# Fitting a nanobody to a KTSC domain

The surface this nanobody covers has two parts: a helical face with an exposed phenylalanine, and a neighboring loop that offers an aspartate, a glycine and a tyrosine. It belongs to a KTSC domain-containing protein from Microbacteriaceae.

The target sequence is: MTRSDRRAHDGCVPWIDVLDSTTIDAVRYDAARGLLDIRFTSEQVYRYERVPEFVFRALLRADSKGRYFNDVIRDGYDYEEVG

The starting nanobody is: QVQLVESGGGLVQPGGSLRLSCAASGFSLSSSDFAWVGWFRQAPGQGLEAVAAIITSDGSTYYADSVKGRFTISRDNSKNTLYLQMNSLRAEDTAVYYCAANELDRDRRSPPSYYWGQGTLVTVSS

Residues are numbered sequentially along each chain, without an antibody numbering scheme. All structures and outcomes here are computed, and none has been confirmed by experiment. Each variant is compared with its parent sequence, the best design up to that point.

## A tour of the binding loops

The binder's Tyr62, in CDR2, rests on target Phe54, while Tyr114, in CDR3, touches target Tyr77 and hydrogen-bonds to the Arg50 backbone. Is predicted binding weaker or stronger with Y62M and Y114V? Neither, so the parent sequence stays. Met62 keeps Phe54 and adds target Arg57, while Val114 has no lasting contact. Either both tyrosines are dispensable, or gains and losses cancel.

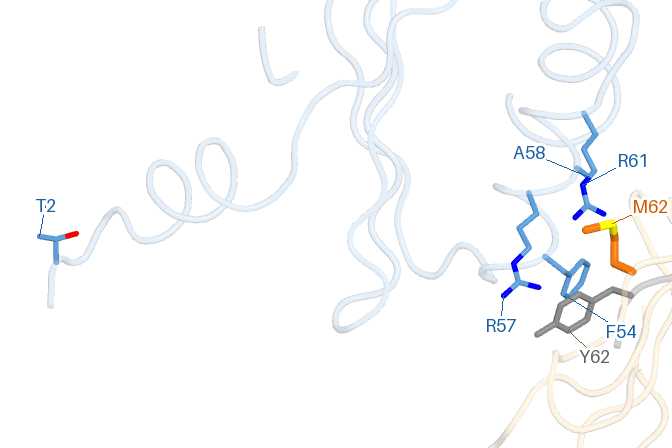
Y62M near target Phe54, Arg57 and Ala58, with the old side chain gray, the new one orange and the target's residues blue. Dashes in these pictures mark polar contacts in a single prediction; the text goes by what most predictions agree on, which may be fewer bonds.

Ser110, in the binder's CDR3, has no regular partner on the target. Is S110G bad news for binding? The prediction is neither good nor bad, and the swap is dropped. Glycine finds no partner either, which probably explains the tie.

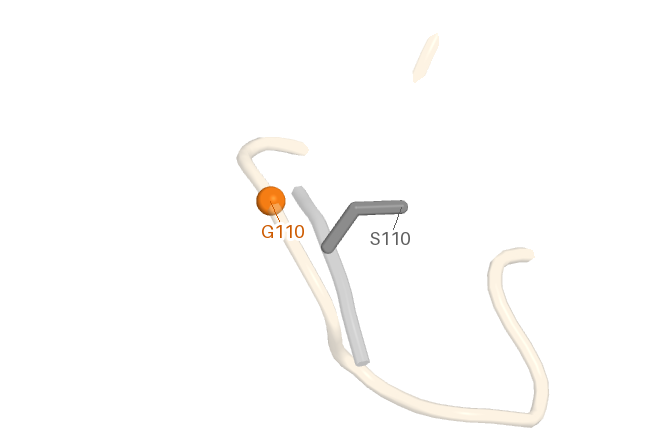
S110G, with no target residue near enough to draw.

The binder's Ala35, in CDR1, sits against target Val72. Is A35G expected to increase affinity? Yes, a large increase is expected, and the swap joins the parent sequence. Gly35 only grazes Val72, so added contact is not the explanation. Removing the methyl group may relieve crowding, or glycine may allow a backbone shape that suits the interface.

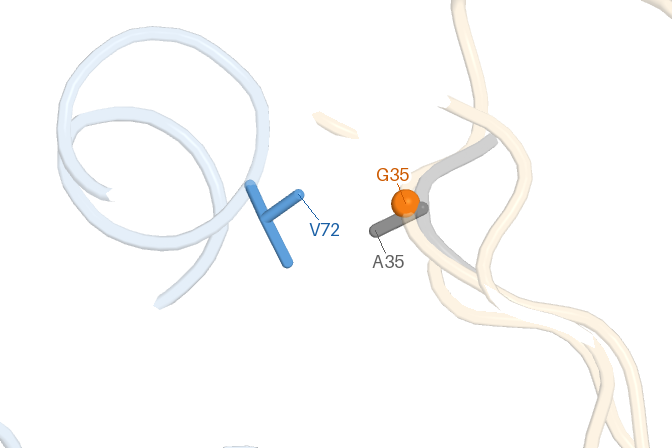
A35G beside target Val72.

Neither Thr56 nor Asp58, in the binder's CDR2, consistently touches the target. What should we expect T56I and D58V to do to binding? Probably strengthen it, according to the prediction, and both are carried forward. The new side chains make no steady contact either, so the contacts leave this gain unexplained. An effect on loop shape is possible.

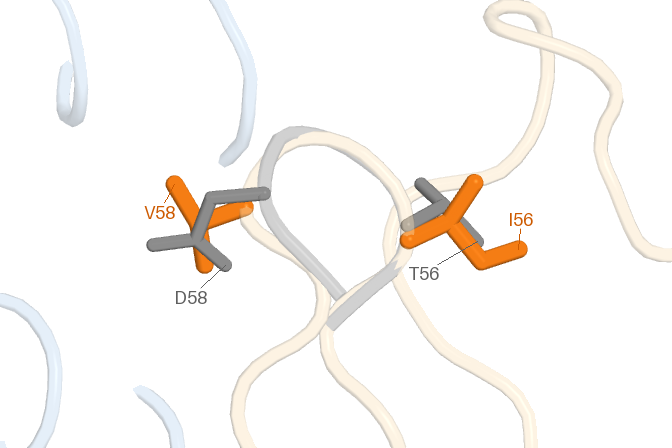
T56I and D58V, with no target residue within drawing range.

## CDR3 and CDR2 along the target's loop and helix

In the binder's CDR3, Asn102 hydrogen-bonds to target Tyr77 and the Gly76 backbone, and Pro112 lies against both. Binder Tyr114 touches target Pro52 and Tyr77 and bonds to the Arg50 backbone. Weaker or stronger with N102K, P112A and Y114E? Stronger, in the prediction, and all three enter the parent sequence.

Lys102 keeps the bond to Gly76 and lies along Gly76 and Tyr77. Ala112 retains only Gly76, and Glu114 has no stable contact. Elsewhere, binder Phe40 and Ile55 pick up target Phe54 and Ala58, respectively. Lysine's long chain may cover the loop better, though no swap can be credited alone.

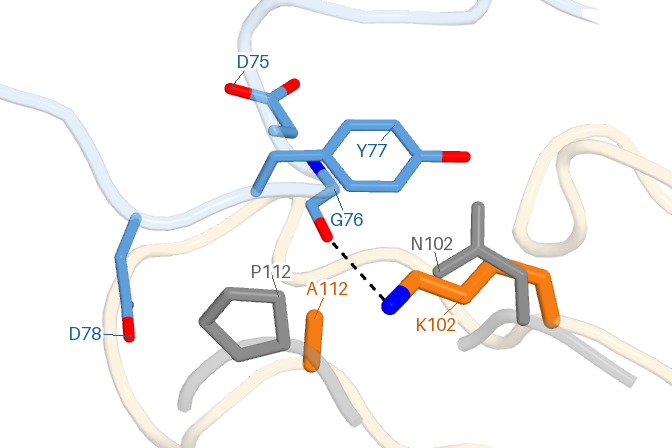
N102K and P112A beside target Asp75, Gly76, Tyr77 and Asp78.

The binder's Ser57 brushes target Asp71 and Val72, its Ser60 brushes target Ala58, and its Ala112 rests on target Gly76. Are S57D and S60R in CDR2, together with A112P, bad news for binding? Yes, the prediction is much worse, and they are discarded. No reliable bound arrangement emerges. Since earlier parent sequences accommodated Pro112, suspicion leans toward the new charges, perhaps Asp57 repelling Asp71.

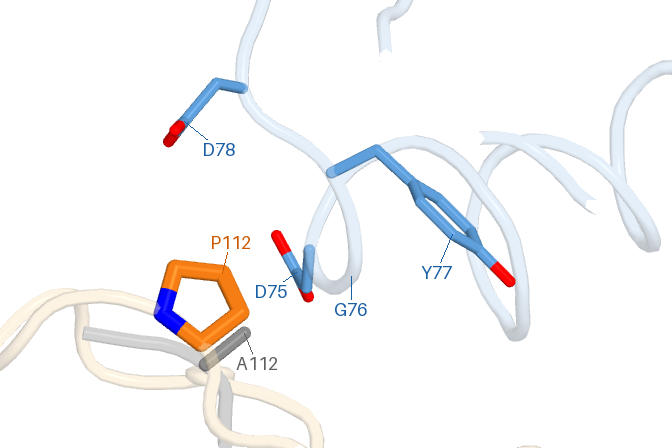
A112P near target Gly76 and Tyr77.

Binder Ser57 skims target Asp71 and Val72, and binder Tyr62 leans on target Phe54. Are S57K and Y62W expected to increase affinity? No, essentially no change is expected, and neither is kept. Lys57 forms a salt bridge with Asp71, and Trp62 stays on Phe54. The bridge may only repay the cost of pulling both charges away from water.

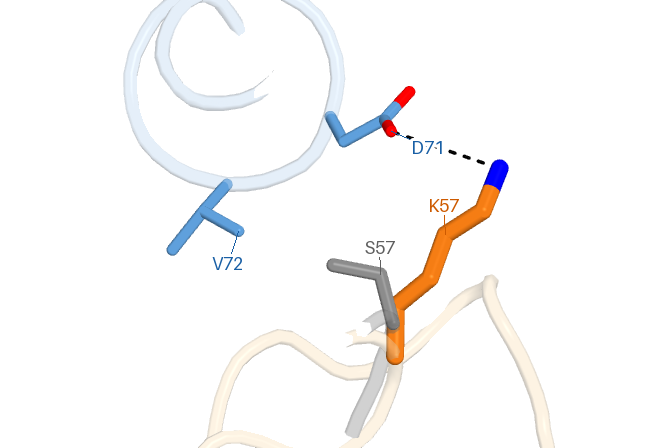
S57K beside target Asp71 and Val72.

Asp105, in the binder's CDR3, makes a backbone-to-backbone hydrogen bond with target Asp75. What would D105N do to predicted binding, if anything? Probably nothing, so Asp105 stays. The bond survives, as suits an interaction that needs no side chain. Binder Arg108 loses its salt bridge to Asp75 at no apparent net cost.

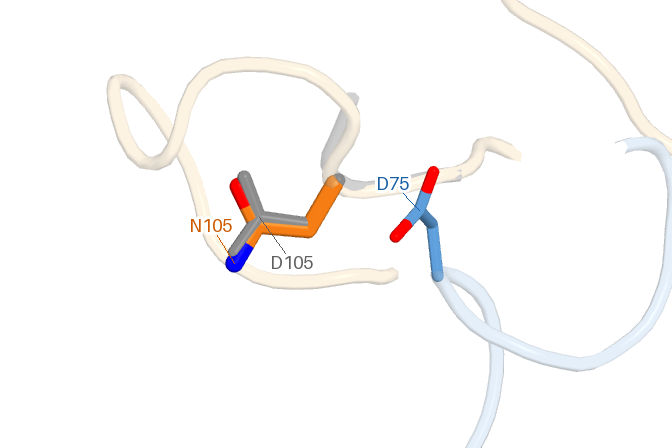
D105N next to target Asp75.

## Around the target's Phe54

In CDR2, binder Ile55 touches target Phe54, Ala58 and Val72, with binder Tyr62 also on Phe54. Is binding weaker or stronger with I55V and Y62F? It is predicted to be much weaker, and the parent sequence stands. Phe62 stays on Phe54, but the binder's new Val55 trades its partners for target Tyr68, and framework residues Phe40 and Ala50 lose Phe54. The shorter side chain may loosen this hydrophobic cluster, although Y62F could contribute.

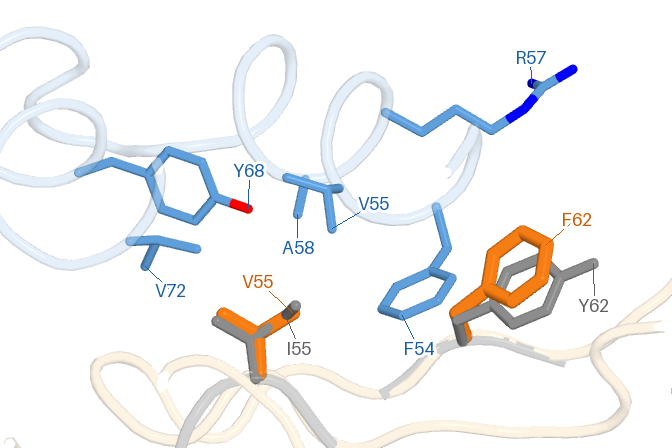
I55V and Y62F among target Phe54, Ala58, Tyr68 and Val72.

Binder Tyr62 covers target Phe54, and binder Asp105 pairs with the backbone of target Asp75. Do Y62V and D105W spell trouble for binding? Yes, a large loss is predicted, and both are left behind. Val62 still meets Phe54, while Trp105 keeps the backbone bond and spreads over target Asp75, Tyr77 and Asp78. However, binder Ile55 loses target Val72, and binder Arg106 loses its bonds to the target backbone. The new packing may displace more useful interactions.

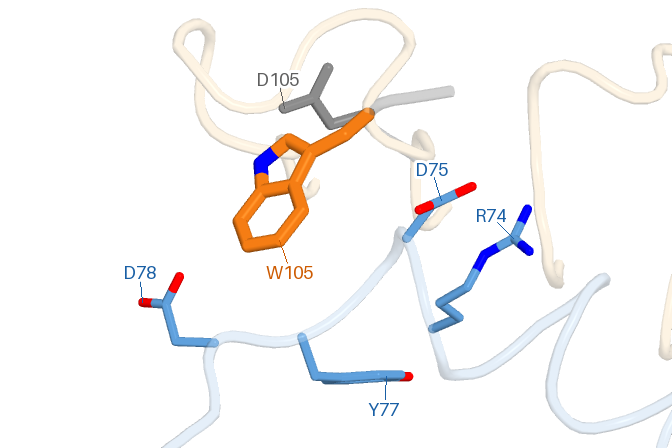
D105W near target Arg74, Asp75, Tyr77 and Asp78.

## The acidic patch around the target's Asp75

The binder's Arg106, in CDR3, hydrogen-bonds to the backbones of target Asn70 and Asp71 and forms a salt bridge with Asp75. In CDR2, Ala53 touches target Phe54 and Ser57 grazes target Asp71 and Val72. Should A53V, S57I and R106L raise affinity? No, a steep decrease is expected, and the variant is set aside. The complex cannot be modelled with confidence. Losing arginine's polar network is a plausible cause, as is crowding in CDR2.

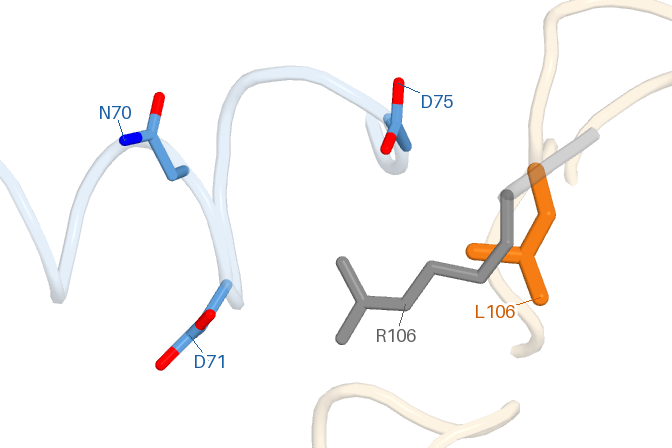
R106L with target Asn70, Asp71 and Asp75.

Leu104, in the binder's CDR3, lies against target Asp75. What might L104R do to binding? Probably weaken it greatly, the prediction says, so leucine stays. There is no trustworthy placement from which to read new contacts. A positive charge looks attractive beside an aspartate, but this spot may need a compact, nonpolar shape.

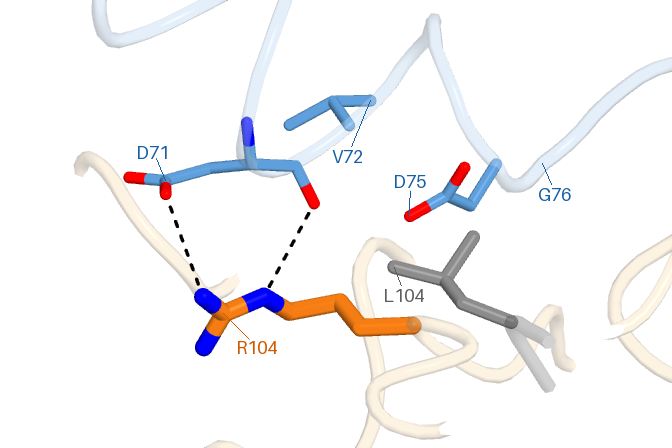
L104R near target Asp71, Val72, Asp75 and Gly76.

Binder Ser60 lightly touches target Ala58, while binder Leu104 and Arg106 share target Asp75, the arginine also holding Asn70 and Asp71. Weaker or stronger with S60N, L104K and R106V? Far weaker, as computed, and none is retained. Again the binder finds no dependable position. This fits a dislike of positive charge at 104, but the loss of Arg106 could also account for it.

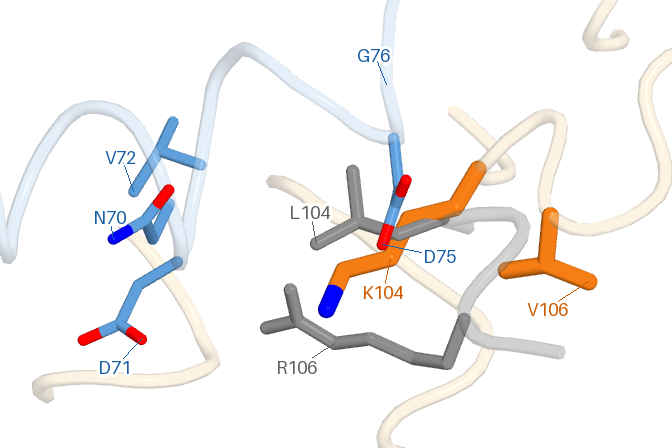
L104K and R106V near target Asn70, Asp71 and Asp75.

The binder's Lys102 lines target Gly76 and Tyr77, and its Arg106 links target Asn70, Asp71 and Asp75. Are K102N and R106S bad news? Yes, predicted binding falls sharply, and the parent sequence is unchanged. Asn102 hardly reaches the loop, Ser106 touches Asp75 without a salt bridge, and binder Arg108 loses its bridge too. The short, neutral side chains probably lack the reach and charge this patch favors.

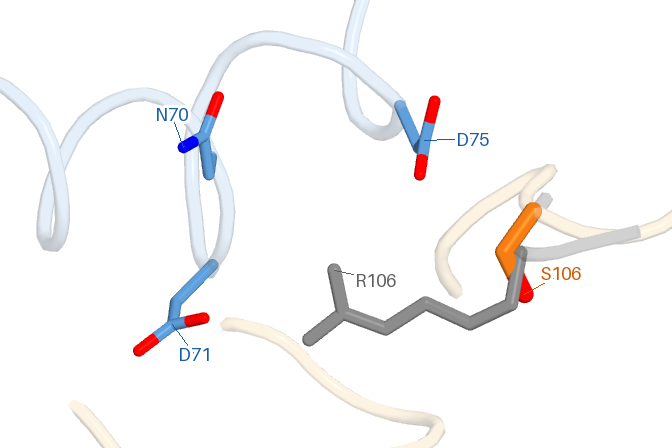
R106S beside target Asn70, Asp71 and Asp75.

Between binder Lys102, on target Gly76 and Tyr77, and binder Arg106, on the acidic patch, Asp105 holds the backbone of target Asp75. Are K102T, D105K and R106N expected to increase affinity? No, a large decrease is expected, and they are dropped. Thr102 just skims Gly76, and Asn106 has no lasting partner. Lys105 keeps the backbone bond and bridges to target Asp78, while binder Glu114 pairs with target Arg50. These outlying salt bridges apparently cannot replace the central contacts.

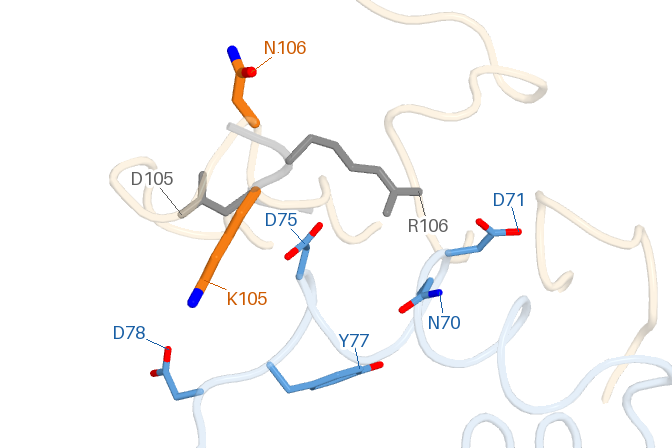
D105K and R106N near target Asp71, Asp75 and Asp78.

## Across the helical face and the loop

The binder's Trp36, in CDR1, rests on target Pro52 and Phe54 and hydrogen-bonds to Tyr77. Binder Ala53 and Ile55 also meet Phe54, with Ile55 extending to target Ala58 and Val72. What should W36M, A53L and I55V do to binding? Probably weaken it a great deal, by the prediction, so none is adopted.

The nanobody shifts on the target. Leu53 stays on Phe54, but Met36 moves to target Val55 and Val72, and the binder's Val55 meets target Tyr68 and Val72. Binder Arg106 loses its bonds to the target backbone, suggesting that reshaping the hydrophobic cluster also disturbs the polar contacts.

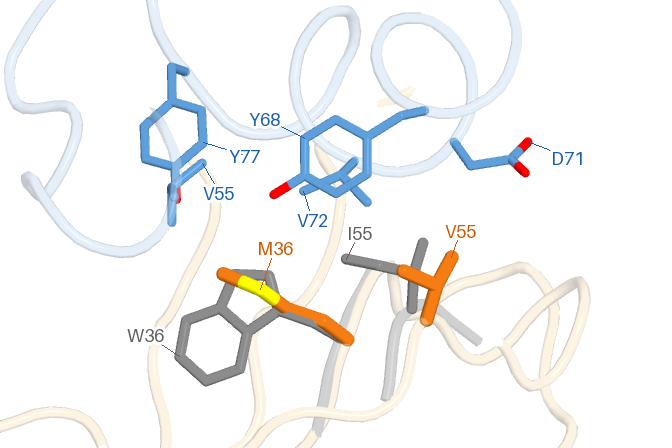
W36M and I55V near target Val55, Tyr68, Val72 and Tyr77, with the old binder overlaid on the new pose.

Binder Arg106 engages target Asn70, Asp71 and Asp75, and binder Ala112 sits on target Gly76. Is the binder weaker or stronger with R106N and A112Y? Weaker, as modelled, and the parent sequence remains. Asn106 only brushes Asp75 and Tyr112 makes no steady contact, though binder Arg108 gains target Tyr79. The missing arginine is again a likely cause, but it is never swapped alone, so its share is uncertain.

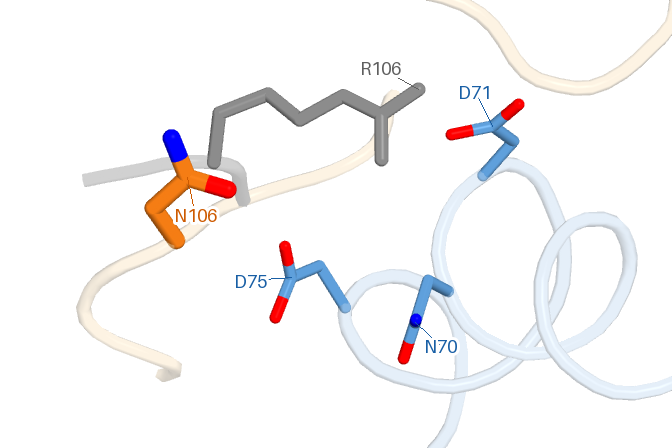
R106N near target Asn70, Asp71 and Asp75.

## The whole interface

The best design carries A35G, T56I, D58V, N102K, P112A and Y114E. It is predicted to bind far better than the starting nanobody, with a confidently modelled interface.

Its sequence is: QVQLVESGGGLVQPGGSLRLSCAASGFSLSSSDFGWVGWFRQAPGQGLEAVAAIIISVGSTYYADSVKGRFTISRDNSKNTLYLQMNSLRAEDTAVYYCAAKELDRDRRSPASEYWGQGTLVTVSS

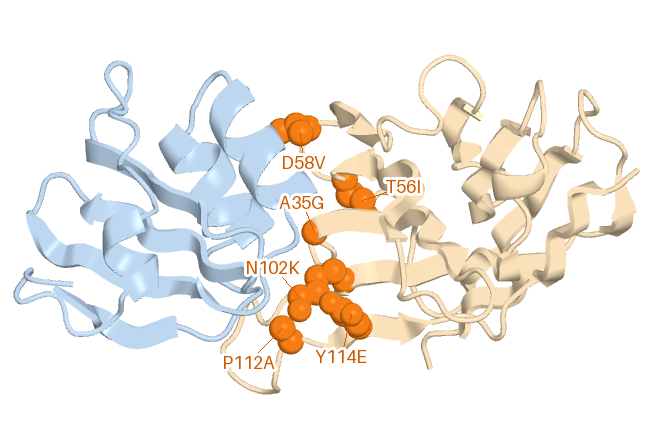
The final complex, with the target pale blue, the binder pale orange and side chains that differ from the start as orange spheres.

On the helical face, the predictions favor a close hydrophobic fit around target Phe54, built from binder Trp36, Phe40, Ala50, Ala53, Ile55 and Tyr62. Variants with methionine or tryptophan at 62 hold level, while those that resize 36, 53 or 55 fare poorly, always alongside other swaps. Glycine at binder position 35, facing target Val72, gives the only gain traced to a single swap. Ile56 and Val58 help the binder as a pair, for unclear reasons.

Along the acidic patch and loop, the predictions favor a binder with nonpolar leucine at 104, a backbone hydrogen bond from 105, and arginine at 106 to reach both the target's backbone and its Asp75. They also favor a long lysine at 102, in company with Ala112 and Glu114. They argue against putting positive charge at 104, shortening and neutralizing 106, or giving up these central interactions for extra bulk or salt bridges at the rim.